# Side-chain choices for a nanobody against a hydrogenase maturation protease

A helical glutamate, flanked by a histidine and a leucine-rich patch, was the landmark of this site on the hydrogenase maturation protease from Betaproteobacteria. The structures below were computed, and every statement about binding is a prediction from those models rather than a measurement.

Target sequence: MHVVVIAVGNDARGDDALGPMLLTRVTEAGFTGVKTQLEFQLQVEHALDLAGADLVLFIDAAHGLRHPCELQELEPARATPAFSHALAPEAVLAVLEQLEGHAPPSFQLSVRGERFGLGEALSPLAEEAFDHAWELLATLLSAPGLLAWRRLAGMHRH

Starting nanobody, numbered sequentially rather than by an antibody scheme: QVQLQESGGGLVQAGGSLRLSCAASGFIDSIFRMGWYRQAPGKEREFVAAIYITGVTKYADSVKGRFTISRDNAKNTVYLQMNSLKPEDTAVYYCAAKSILSTTGRPYWGQGTQVTVSS

That glutamate, target E135, formed salt bridges with binder R33 and K98 in the starting model. Binder F32 lay against target H132, E135 and L136, while CDR2 covered target T139, A143 and L152. CDR3 reached from target E128 to H67 and the C-terminal residues M155 and H156.

A script chose the replacements, all in the binder. Each variant was built on, and compared with, the best design so far, which I call the template.

## 1. I to Q at position 100

With Q in place of I at position 100, predicted binding fell. In CDR3, the isoleucine had nestled against target L136, L152, M155 and H156, with a backbone hydrogen bond to H156. The variant gave no reliable pose, but a polar amide was probably a poor match for such greasy neighbours.

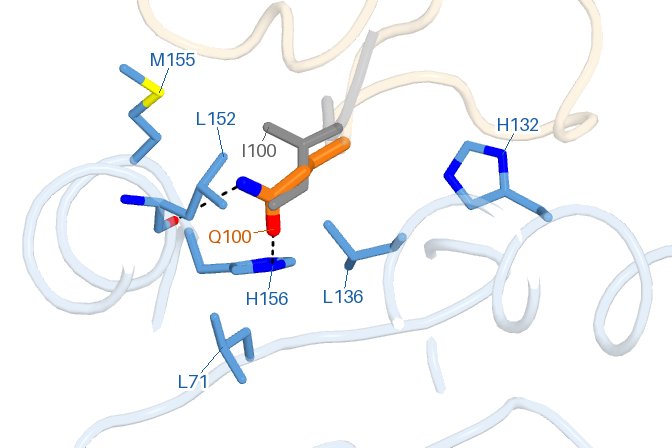
I to Q at position 100 near target L136, L152, M155 and H156, with the old side chain gray, the new one orange and target residues blue. Each close-up shows one of several predicted models, with close polar atoms joined by dashes; only those that persist from model to model count as bonds in the text.

## 2. G to K at position 105

G to K at position 105 yielded a binder predicted to grip the target less firmly than the template. This CDR3 glycine had only grazed target P68 and H132. The lysine variant could not be placed with confidence, so crowding by the long side chain remained a guess.

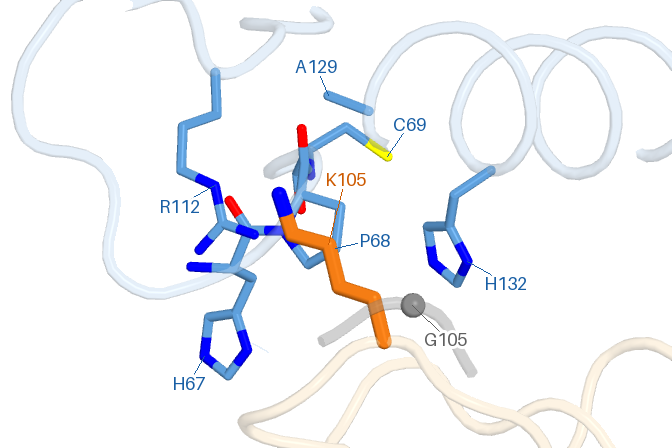
G to K at position 105, overlaid on the template's pose near target P68, R112 and H132.

## 3. Y to R at position 52 and T to V at position 54

Y to R at position 52 with T to V at position 54 was predicted to leave the nanobody less able to bind. In CDR2, Y52 had rested on target E135 and T139, while T54 touched target T139 and A143 and hydrogen-bonded to S142. Valine lacks the hydroxyl for that bond, and arginine trades a flat ring for a flexible, charged chain. No dependable pose emerged, and neither replacement could be blamed alone.

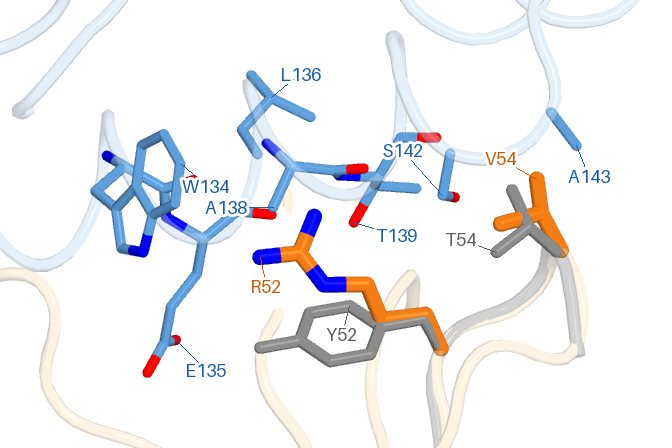
Y to R at position 52 and T to V at position 54, overlaid on the template's pose near target E135, T139, S142 and A143.

## 4. G to T at position 105

With G to T at position 105, modelled affinity probably sank below the template's. The glycine's light touch on target P68 and H132 gave way to an uncertain pose. Threonine's branched side chain restricts the backbone, which may not have suited this loop.

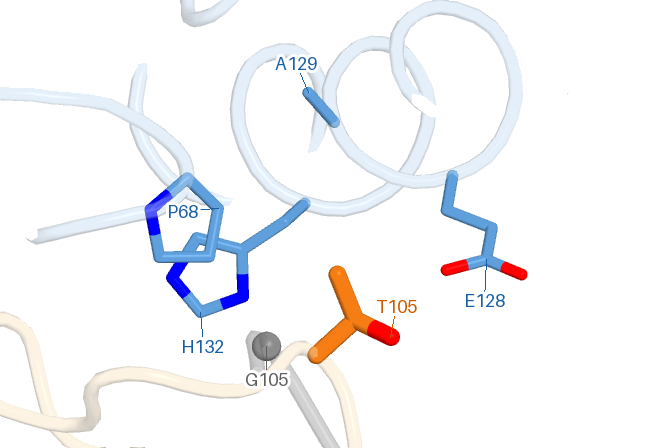
G to T at position 105 beside target P68, E128, A129 and H132.

## 5. G to S at position 105

The expected effect of G to S at position 105 on affinity was detrimental. Even this small addition near target P68 and H132 left no trustworthy pose. That suggested the loop needed either glycine's backbone freedom or the space left by its missing side chain.

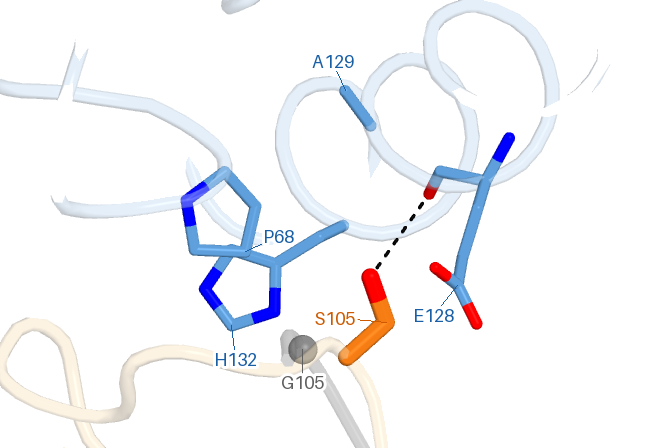
G to S at position 105 beside target P68, E128, A129 and H132.

## 6. I to F at position 53 and L to N at position 101

With I to F at position 53 and L to N at position 101 in place, predicted binding rose, and this variant became the template. In CDR2, I53 had reached only target L152, whereas the phenylalanine spread across T139, A148, R151, L152 and M155. In CDR3, N101 kept the leucine's packing and backbone hydrogen bond with target H67, but exchanged packing on M155 and H156 for a hydrogen bond to the M155 backbone.

Elsewhere, binder D29 lost its backbone hydrogen bond to target R151, and binder T54 stopped packing against target T139 and A143. The broader ring and the new polar contact plausibly outweighed those losses, though this variant could not divide the credit.

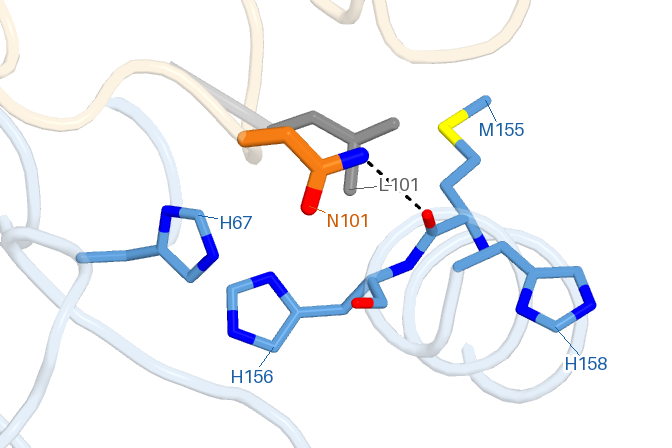
L to N at position 101 among target H67, M155, H156 and H158.

## 7. Y to L at position 52

Y to L at position 52 yielded a binder predicted to grip far more firmly, and the replacement was carried forward. Both side chains leaned on target T139, and binder F32 now reached that threonine too. A more compact residue may have let CDR1 and CDR2 settle around the helix, but the contacts hardly explained so large a gain.

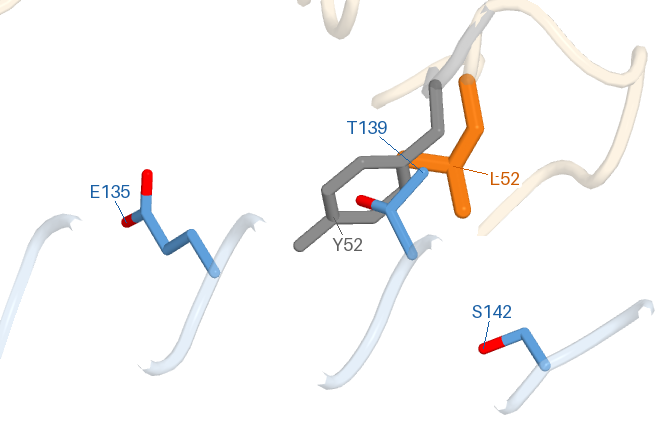
Y to L at position 52 beside target E135, T139 and S142.

## 8. N to L at position 101

N to L at position 101 was expected to leave the nanobody less able to bind, so the template kept asparagine. There, N101 hydrogen-bonded to the backbone of target M155 and R157 and touched H156. Leucine retained the backbone hydrogen bond to target H67 but otherwise just lay against M155. Binder F32 also lost target L152, and binder F53 lost target M155. In this template, an amide seemed the better partner for the tail's backbone.

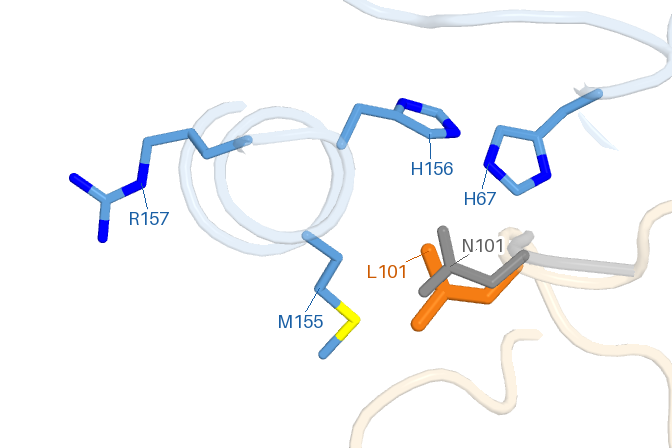
N to L at position 101 among target H67, M155, H156 and R157.

## 9. F to I at position 32 and G to L at position 105

With F to I at position 32 and G to L at position 105, computed affinity probably sank far below the template's. In CDR1, F32 had spanned target H132, E135, L136, T139 and L152, and binder G105 had made a backbone hydrogen bond to target H132. The variant found no convincing pose. Losing the central ring and crowding CDR3 were both plausible causes, and they could not be separated.

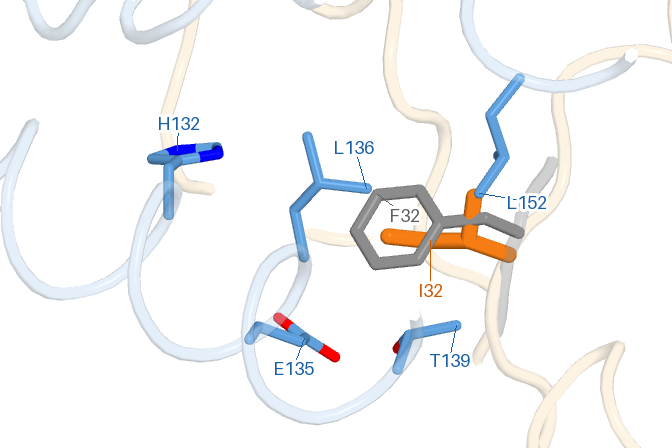
F to I at position 32 against target H132, E135, L136, T139 and L152.

## 10. S to R at position 30

The predicted effect of S to R at position 30 on affinity was unfavourable. This CDR1 serine had just brushed target M155, while arginine hydrogen-bonded to the backbone of target L152 and lay against H158. Binder S99 also gained a backbone hydrogen bond to target H132. However, binder F53 and I100 both lost target M155, and I100 lost target H156 as well. New contacts at the rim apparently came at the cost of more valuable central packing.

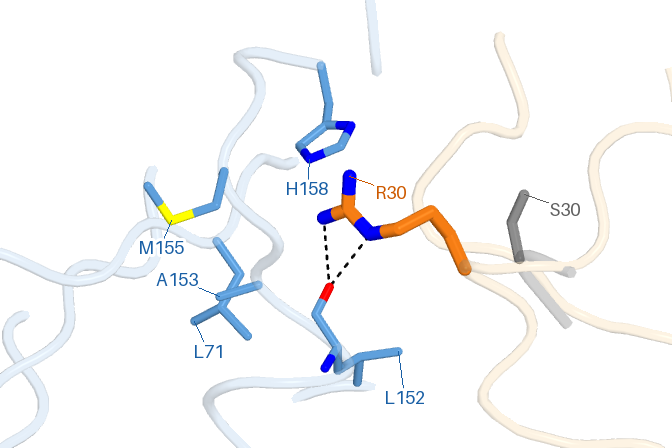
S to R at position 30 near target L152, M155 and H158.

## 11. F to R at position 53

With R in place of F at position 53, predicted binding fell sharply. The ring had covered target T139, A148, R151, L152 and M155, and no reliable pose survived its removal. Arginine probably fared badly because it brought a positive charge to a largely nonpolar patch beside target R151.

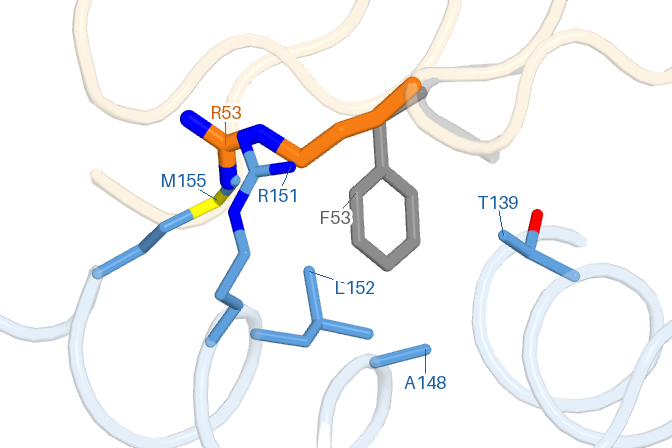
F to R at position 53, overlaid on the template's pose near target T139, A148, R151, L152 and M155.

## 12. T to Y at position 54

T to Y at position 54 yielded a binder expected to hold the target far less firmly. In this template, the threonine only skimmed target A143 and A148. The variant's placement was uncertain, but a bulky ring may simply have had no room there.

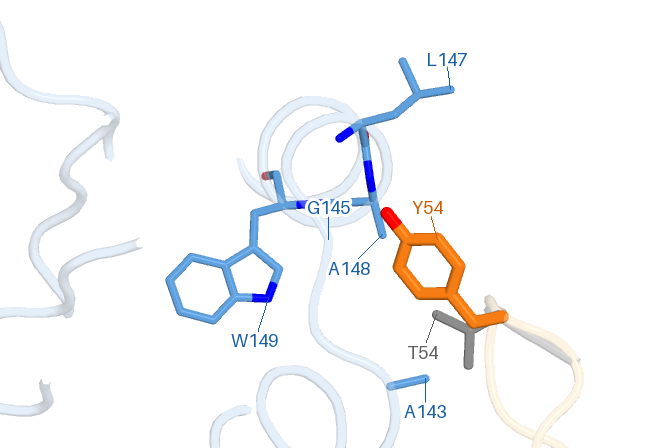
T to Y at position 54, overlaid on the template's pose near target A143, A148 and W149.

## 13. G to N at position 105

G to N at position 105 was predicted to leave the nanobody much less able to bind. Where glycine had offered a backbone hydrogen bond to target H132, asparagine pressed against E128 and H132 and bonded to the H132 backbone. Binder T54 also regained contact with target T139 and a hydrogen bond to S142.

Against that, binder R106 lost its salt bridge to target E128, binder F32 lost target L152, and binder F53 lost target T139. Making room for a side chain seemingly shifted the wider interface, consistent with the other replacements of this glycine.

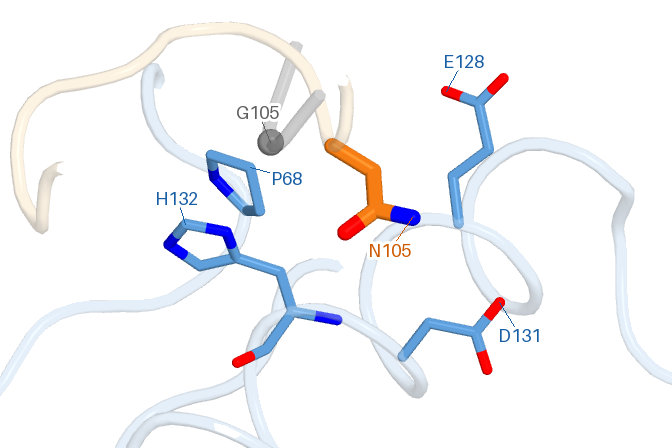
G to N at position 105 beside target P68, E128, D131 and H132.

## 14. I to Y at position 100

With I to Y at position 100, modelled affinity probably dropped far below the template's. Isoleucine had fitted among target L136, L152, M155 and H156, whereas the tyrosine variant could not be confidently positioned. Taken with the glutamine result, this suggested a pocket suited to a compact, nonpolar side chain.

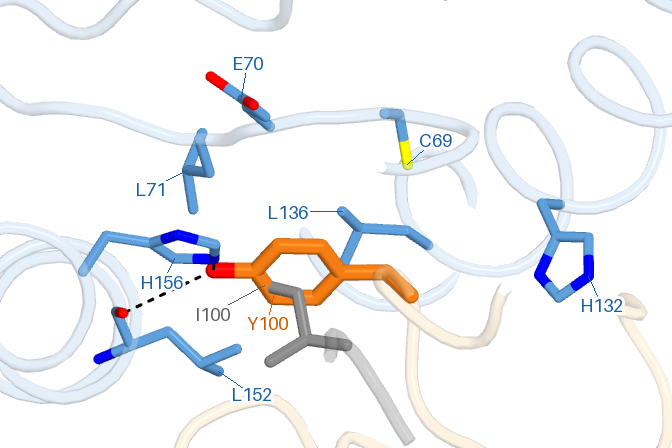
I to Y at position 100 among target L71, H132, L136, L152 and H156.

## 15. K to R at position 98

The computed effect of K to R at position 98 on affinity was beneficial, and this variant became the template. The CDR3 lysine had both packed against target E135 and formed a salt bridge with it. Arginine kept only the packing, and binder G105 lost its backbone hydrogen bond to target H132. The flat guanidinium group may have sat better against the helix, but the contacts did not account for the gain.

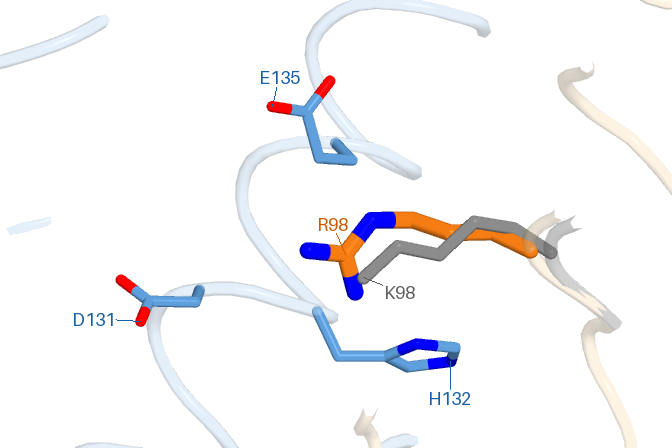
K to R at position 98 beside target D131, H132 and E135.

## 16. N to L at position 101

With L in place of N at position 101, predicted binding stayed about level, and the template was retained. Asparagine had hydrogen-bonded to the backbone of target M155 and R157 and touched H156 and R157. Leucine instead lay against target H67 and M155, with a backbone hydrogen bond to H67.

Binder F53 again lost target M155, but binder T54 picked up target A143, and binder I100 gained a backbone hydrogen bond to target H156. Those gains may explain why a replacement that lowered predicted binding in variant 8 was neutral here.

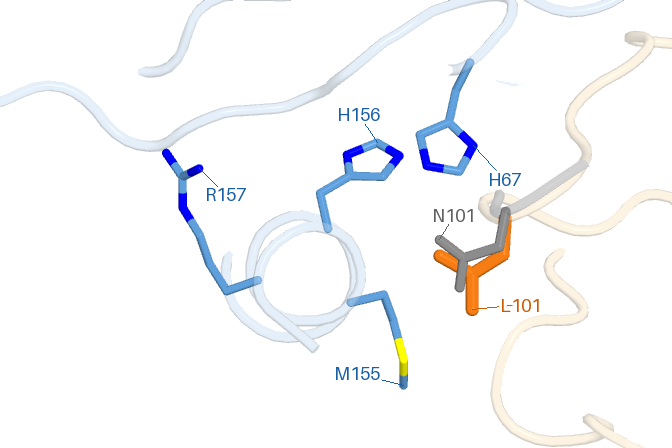
N to L at position 101 among target H67, M155, H156 and R157.

## The best design and what the target wanted

The best design was variant 15: QVQLQESGGGLVQAGGSLRLSCAASGFIDSIFRMGWYRQAPGKEREFVAAILFTGVTKYADSVKGRFTISRDNAKNTVYLQMNSLKPEDTAVYYCAARSINSTTGRPYWGQGTQVTVSS

It carried Y to L at position 52, I to F at position 53, K to R at position 98 and L to N at position 101. Its interface was modelled with confidence, and its predicted binding was far better than the starting nanobody's.

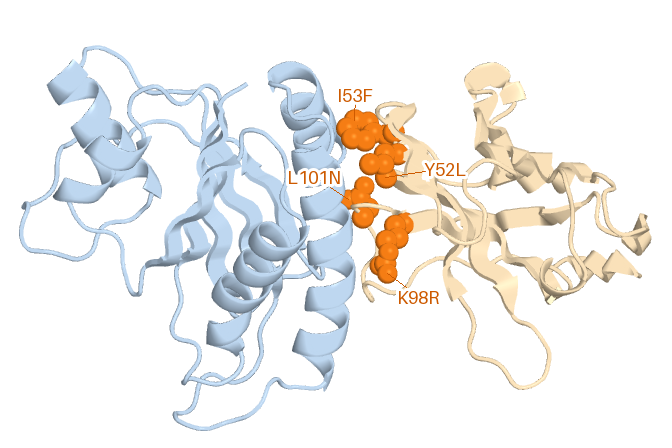
The whole final complex, with the target pale blue, the binder pale orange and side chains that differ from the start as orange spheres.

The predictions favored a closely fitted hydrophobic centre over target L136, T139, L152 and M155. The binder supplied it with phenylalanines at positions 32 and 53, leucine at 52 and isoleucine at 100, although F32 was never changed alone. Around that centre, the favored design set binder R33 and R98 against target E135, paired binder R106 with target E128, and kept a backbone hydrogen bond from binder T103 to target R112. Asparagine at binder position 101 suited the backbone of the target's tail, though its edge over leucine depended on the template.

The predictions argued against charge at binder position 53, a large ring at 54, a polar or oversized residue at 100, and arginine at 30. Most consistently, they favored keeping glycine at 105, where every variant with a side chain had weaker predicted binding, even though the glycine itself made little contact.